The target was a nitroreductase domain-containing protein from Candidatus Marsarchaeota group 2.

Target sequence: MKAELILSTIASRRTTRFYLNTPVPKELVDKVLEAARSAPSAHNSQPWVFYLIETPAVRLKLVDEMVDEWDRAMRTDGRPRELIEKTKLKFTHRFSKAPVLIVACVNHGALYYERYADIHRKTLEGILGHHSLAAAIENMLLAAHALGLGSCWYSAPLFCSERVKKALDMKGELEPAALITMGYPSKREHKDKLLRPSEQVVIRV

Starting minibinder: MSEEDKELEAALKAAKKAVRQLYNLVSEMYEALDDSDGDGDDSFPDDEGDFSDEDTFKQLHKVEKALDALEASLDKIEKELKK

Predicted starting complex, target first:
Amino acid sequence: MKAELILSTIASRRTTRFYLNTPVPKELVDKVLEAARSAPSAHNSQPWVFYLIETPAVRLKLVDEMVDEWDRAMRTDGRPRELIEKTKLKFTHRFSKAPVLIVACVNHGALYYERYADIHRKTLEGILGHHSLAAAIENMLLAAHALGLGSCWYSAPLFCSERVKKALDMKGELEPAALITMGYPSKREHKDKLLRPSEQVVIRV
Amino acid sequence: MSEEDKELEAALKAAKKAVRQLYNLVSEMYEALDDSDGDGDDSFPDDEGDFSDEDTFKQLHKVEKALDALEASLDKIEKELKK
Repeated sequence: MKAELILSTIASRRTTRFYLNTPVPKELVDKVLEAARSAPSAHNSQPWVFYLIETPAVRLKLVDEMVDEWDRAMRTDGRPRELIEKTKLKFTHRFSKAPVLIVACVNHGALYYERYADIHRKTLEGILGHHSLAAAIENMLLAAHALGLGSCWYSAPLFCSERVKKALDMKGELEPAALITMGYPSKREHKDKLLRPSEQVVIRV
Repeated sequence: MSEEDKELEAALKAAKKAVRQLYNLVSEMYEALDDSDGDGDDSFPDDEGDFSDEDTFKQLHKVEKALDALEASLDKIEKELKK
């Protein structure tokens, strides 16, 4: 029974991008963040910091900075103006109206860069930071799902890191790497997820 | 509290409920227009979709801004009623 419940939770979790306007109780958000903190990490260094965005002015500034950087990037790519404007309005809504908004960061100060003399292992240490953050984020998504919440993971901060740092007045060695939206799902049905066949991704040796 | 105050407070509560319902409808309309890939990460907005619905997104945004303003006004009225 316990194994079936956890495996079913893992298998049924889907990205949810649209939410009811219903506030998420603080105790549920706390449980989700607690799950994130329980993840394994490189060296058990726990190299994560989570910004829970609760101030409307801070949220607005963050959204505006991210959307402005995307506008610049899409214009550089030569995208049609109408597509750019549609995209900006779409993500402005998603990030402005999600009941819960979290920016997840790698804390490079917690990692073991100074233990290695060579650039190759120092580079791998950074990758290990992101591995660790990804484990924490997946715990967060699974915990949210188990609590009846939907969530969406955006890697968008990687593409506008300096804008995000400015909007949140980030200090030190933090790298914003993910944006998580969360809330009660506006609808509960999701499309079936097509999985690659096991023989394509599992190699027996 | 007077009967007139009780009636005004009830009307405010009903208006705030209606605003919440309208926010939910707007969110549903955004969802109906969404063409995102199912369980994919939205790493960079690279929307290749049809942009003929751009005016609809503008209208939804205007409705949301109007709801924001209305909600703020209702909050101010509620604060004054409690004085």

All structures and binding effects described here were computed, and none was measured.

The first candidate, N24S with F57Q, scored below the starting design, which remained the baseline. Binder Asn24, on helix 1, had hydrogen-bonded to the backbone of target Asn21, while Phe57, on helix 2, lay against target Lys86, Leu89 and Lys90. Glutamine probably covered those aliphatic chains less well than a ring, but the candidate could not be placed reliably.

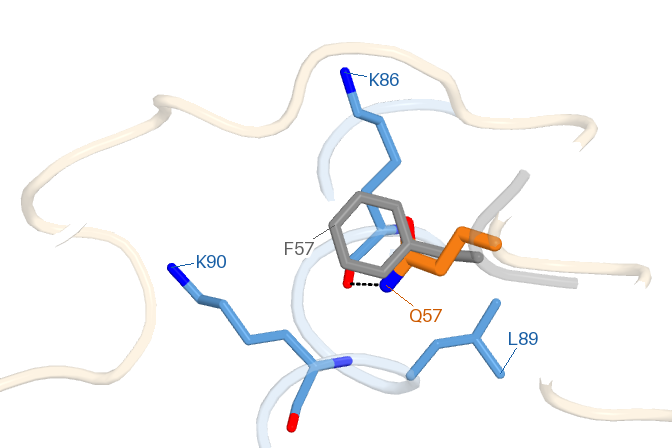
F57Q, with the old side chain gray, the new one orange and target Lys86, Leu89 and Lys90 blue. Dashes in these pictures mark polar contacts in a single prediction; the text follows the consensus of the predictions, so the two can differ.

Predicted binding was reduced by N24H, E31A and P45Q. The binder's loop residue Pro45 had nestled against target Trp70, Thr87 and Phe91, a largely aromatic patch likely to suit proline better than an amide. Alanine also removed the side chain with which binder Glu31 hydrogen-bonded to target Ser186. The new contacts were uncertain.

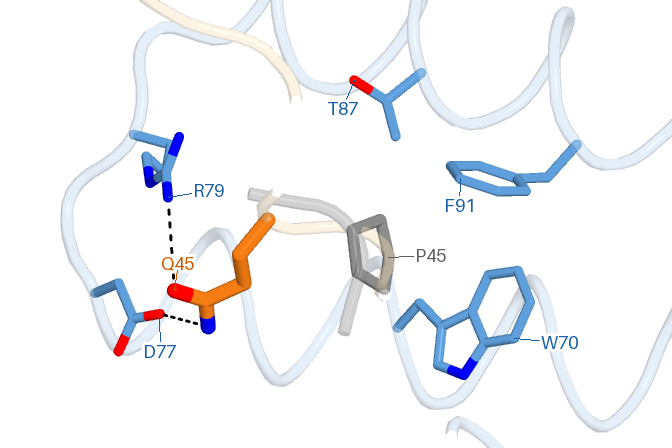
P45Q with target Trp70, Asp77, Arg79, Thr87 and Phe91.

With Y30F and D39M, the modelled interaction got much weaker. Binder Tyr30 had touched target Phe18 and His93, as phenylalanine plausibly could. Methionine, however, could not reproduce the salt bridges from loop residue Asp39 to target Arg13 and Lys193, and was ill suited to hydrogen-bonding with Thr15. That seemed the likelier cause, though no dependable structure confirmed it.

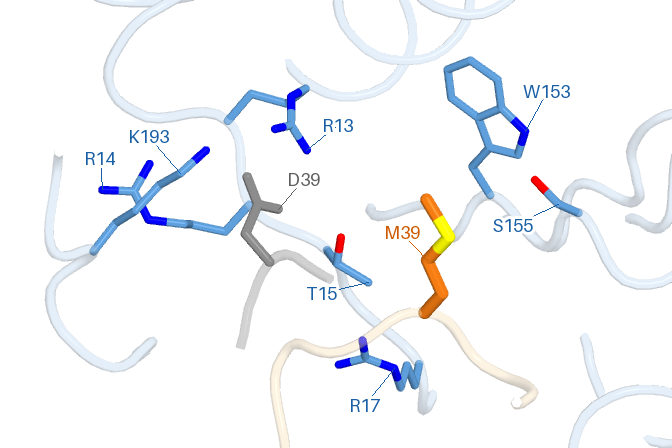
D39M laid onto the earlier pose, near target Arg13, Arg14, Thr15 and Lys193.

Y23S, D41I and D42Q left predicted binding essentially unchanged and were not kept. Binder Ser23 only grazed target Asn21, and Ile41 traded hydrogen bonds with target Ser155 for packing against Trp153. Binder Gln42 gave up salt bridges to target Arg17 and Arg94, but hydrogen-bonded to Arg17 and paired with the backbone of Trp153 and Ser155, which may have compensated.

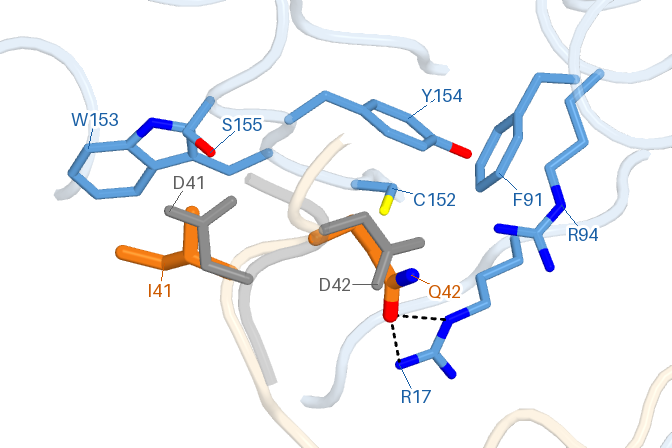
D42Q and D41I with target Arg17, Arg94, Trp153, Tyr154 and Ser155.

A candidate carrying N24Y, P45V and E54K scored below the baseline. It again replaced binder Asn24 and Pro45, and put lysine on helix 2 where Glu54 had touched target Glu82. Any benefit from opposite charges was apparently outweighed, although the binding geometry was too uncertain to show how.

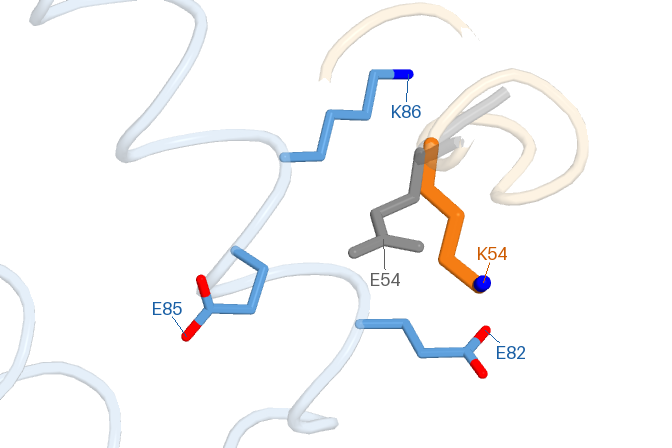
E54K beside target Glu82, Glu85 and Lys86.

R20Y with D47E scored about level with the baseline, which stayed in place. Binder Tyr20 preserved the contact with target Asn21 and added a hydrogen bond to Thr22. Binder Glu47 kept the salt bridge to target Lys90 and reached Thr87. The extra contacts brought no evident gain.

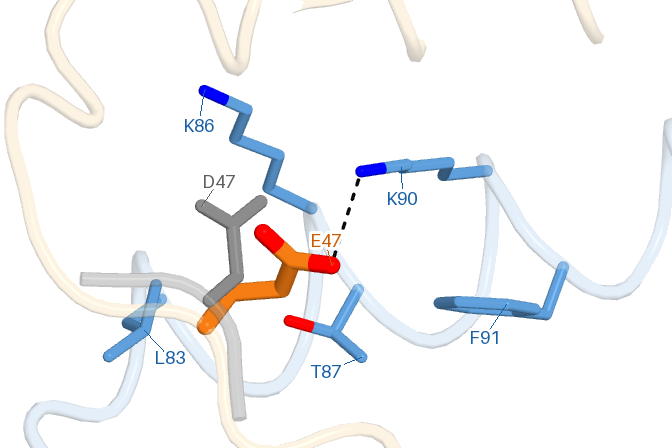
D47E near target Thr87 and Lys90.

Together, E31T, E54D and F57L were expected to reduce affinity sharply. All shortened binder side chains that had rested on the target: Glu31 on its Phe18 and Lys187, Glu54 on its Glu82, and Phe57 around its Leu89. Lost reach was a plausible explanation, but there was no trustworthy model to check.

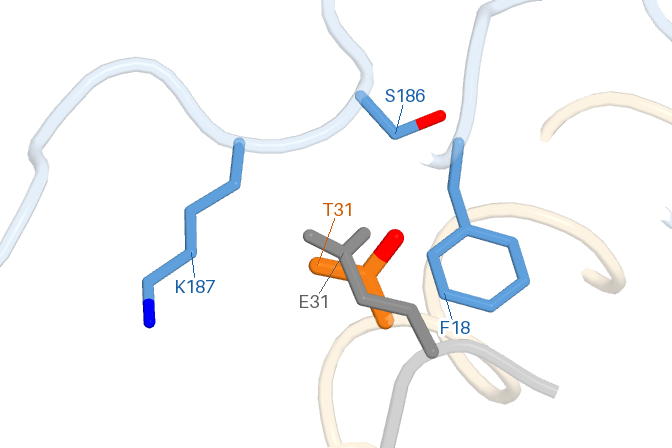
E31T with target Phe18, Ser186 and Lys187.

S27T, D47E and F57Y improved predicted binding and became the new baseline. Binder Thr27, with its extra methyl, exchanged a hydrogen bond to the backbone of target Tyr19 for packing against Phe18. Binder Tyr57 kept a ring over target Lys86, Leu89 and Lys90, while Glu47 only brushed the target. Since D47E had appeared in a neutral candidate, the other mutations seemed likelier contributors, though neither was tested alone.

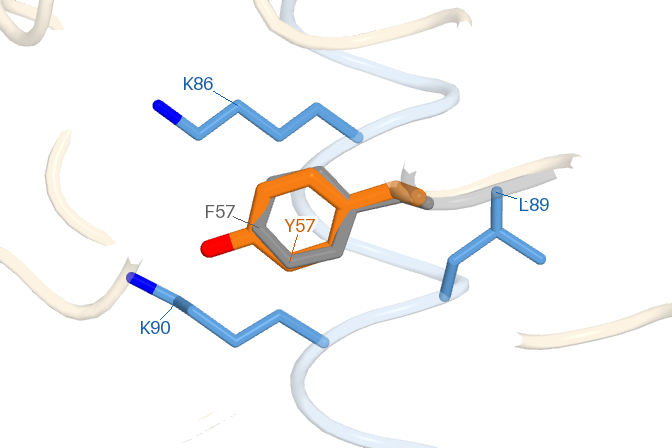
F57Y against target Lys86, Leu89 and Lys90.

On this background, Y23V, D37S and E54D weakened the modelled interaction. Binder Val23 still touched target Asn21, and the Ser37 backbone hydrogen-bonded to target Arg17. Binder Glu54 had spanned target Glu82, Glu85 and Lys86, a surface the shorter aspartate hardly reached. Binder Tyr57 and Lys58 also lost contact with target Leu89, suggesting that helix 2 sat less snugly.

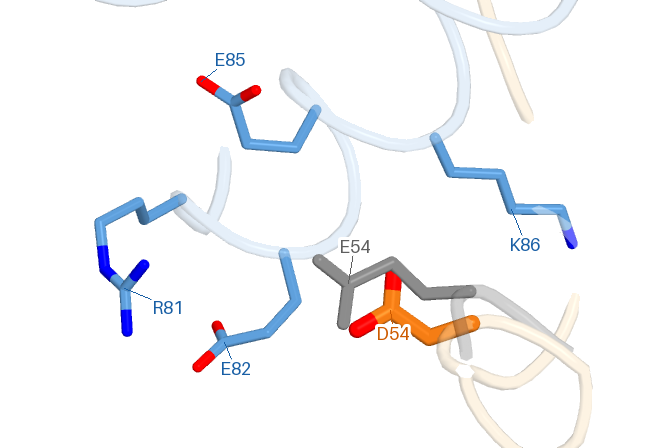
E54D with target Arg81, Glu82, Glu85 and Lys86.

The combination of R20P, E31F and D68N scored far below the baseline. Binder Phe31 still met target Phe18 but lost the hydrogen bond to Ser186, and neutral Asn68 forfeited the salt bridge to target Lys97. Binder Pro20 scarcely reached target Asn21 and, lacking a backbone NH, may also have disturbed helix 1.

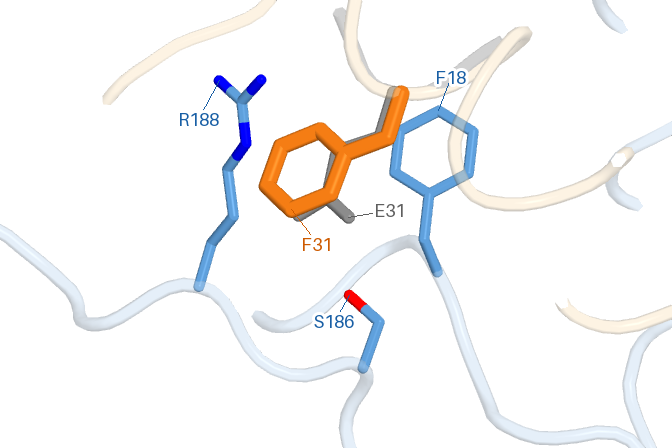
E31F near target Phe18, Ser186 and Arg188.

Y23Q with G40E was expected to enhance affinity, and both were carried forward. Binder Gln23 hydrogen-bonded to target Asn21, where tyrosine had simply packed, and binder Arg20 and Asn24 gained hydrogen bonds to the same residue. In the loop, Glu40 formed a salt bridge with target Arg17, which glycine had engaged only through its backbone. Either polar pairing could have supplied the gain.

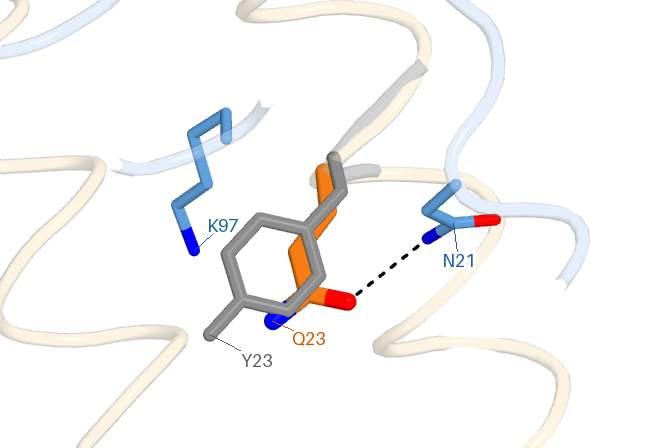
Y23Q with target Asn21 and Lys97.

G49N, F51E and E54L made the modelled interaction stronger and joined the baseline. Binder Leu54 lay along target Glu82, Glu85 and Lys86 as glutamate had, but presumably without repulsion from the acids. Binder Glu51 kept only the contact with target Glu82, and Asn49 skimmed target Leu83. Elsewhere, binder Phe44 gained packing against target Met74 while Asp46 lost its salt bridge to target Arg79, so loop rearrangement may also have mattered.

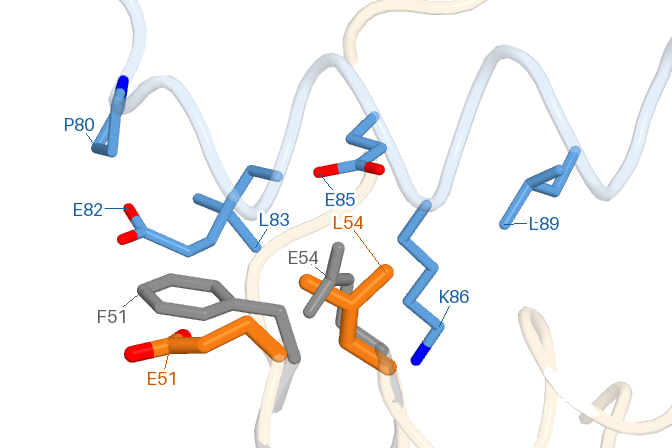
E54L and F51E beside target Pro80, Glu82, Leu83, Glu85 and Lys86.

Predicted binding fell with G38K and L54Q. Binder Gln54 lost leucine's contact with target Glu85. Binder Lys38 retained the backbone hydrogen bond to target Arg17, but nearby Ser36 let go of target Arg17 and Arg94, perhaps because a positive charge unsettled the loop in this basic region. New contacts from binder Asp37 evidently did not compensate.

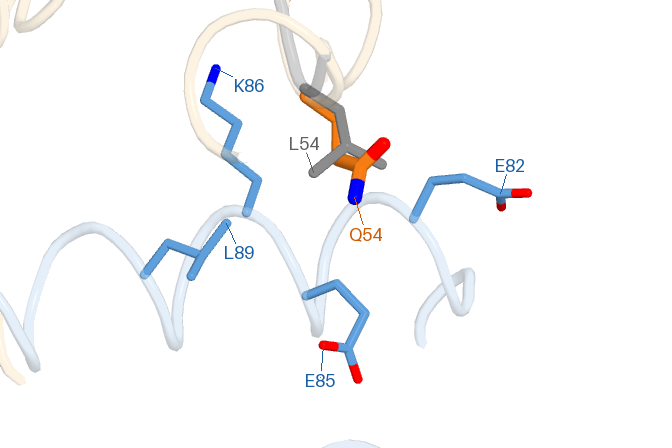
L54Q with target Glu82, Glu85, Lys86 and Leu89.

E31Q, E48S and E64N were expected to reduce affinity. Each removed a binder carboxylate: Gln31 lost the hydrogen bond to target Ser186, Ser48 the salt bridges to target Lys86 and Lys90, and Asn64 the hydrogen bond to target His93. Neutral polar groups seemed poor substitutes near these lysine-bearing surfaces, though the individual costs could not be separated.

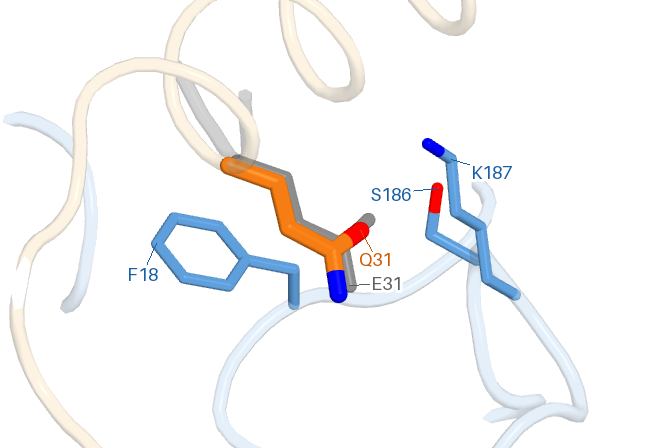
E31Q near target Phe18, Ser186 and Lys187.

Pairing R20A with E48L gave a weaker modelled interaction. Binder Ala20 held target Asn21 only through its backbone, and Leu48 found no lasting contact to replace the salt bridges to target Lys86 and Lys90. Binder Glu40 also lost its bridge to target Arg17.

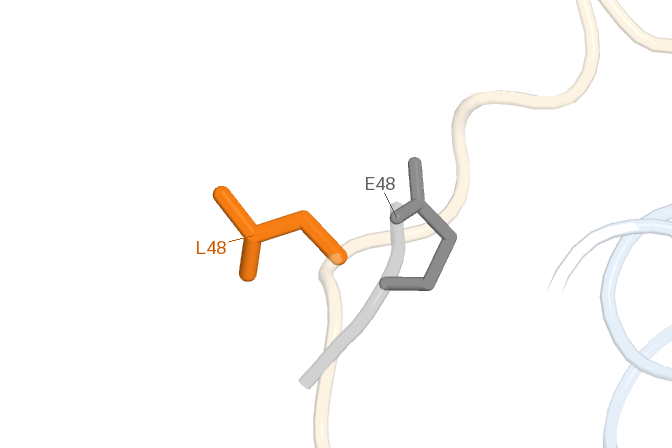
E48L, with the old binder laid onto the new pose and no target residue near enough to draw.

The best design therefore carried Y23Q, S27T, G40E, D47E, G49N, F51E, E54L and F57Y, and its predicted binding was greatly improved over the start.

Final sequence: MSEEDKELEAALKAAKKAVRQLQNLVTEMYEALDDSDGDEDDSFPDEENDESDLDTYKQLHKVEKALDALEASLDKIEKELKK

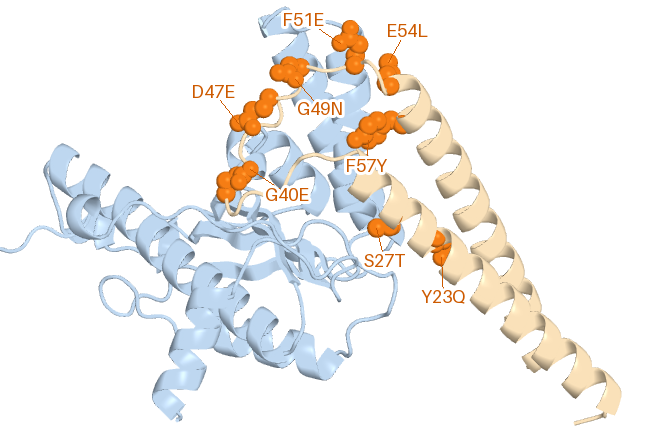
The final complex, with the target pale blue, the binder pale orange and the mutated side chains as orange spheres.

The predictions favored an acidic binder loop facing the target's basic residues: Asp39 against target Arg13 and Lys193, Glu40 against target Arg17, and Glu48 against target Lys86 and Lys90. Binder Asp41 and Asp42 appeared more replaceable. The same loop supplied nonpolar packing, with Phe44 and Pro45 against target Trp70 and its neighbours.

On the binder's helix 1, the models favored hydrogen-bonding side chains at positions 20, 23 and 24 around target Asn21, with Thr27 and Glu31 by target Phe18. On helix 2, they favored leucine at 54, an aromatic ring at 57, and acids at 64 and 68 near target His93 and Lys97. Mutations always came in groups, so these preferences remained inferences, but the predictions argued against replacing binder Asn24 or Pro45, shortening position 54 to aspartate, putting proline in helix 1, or removing the charge from Glu31, Asp39 or Glu48.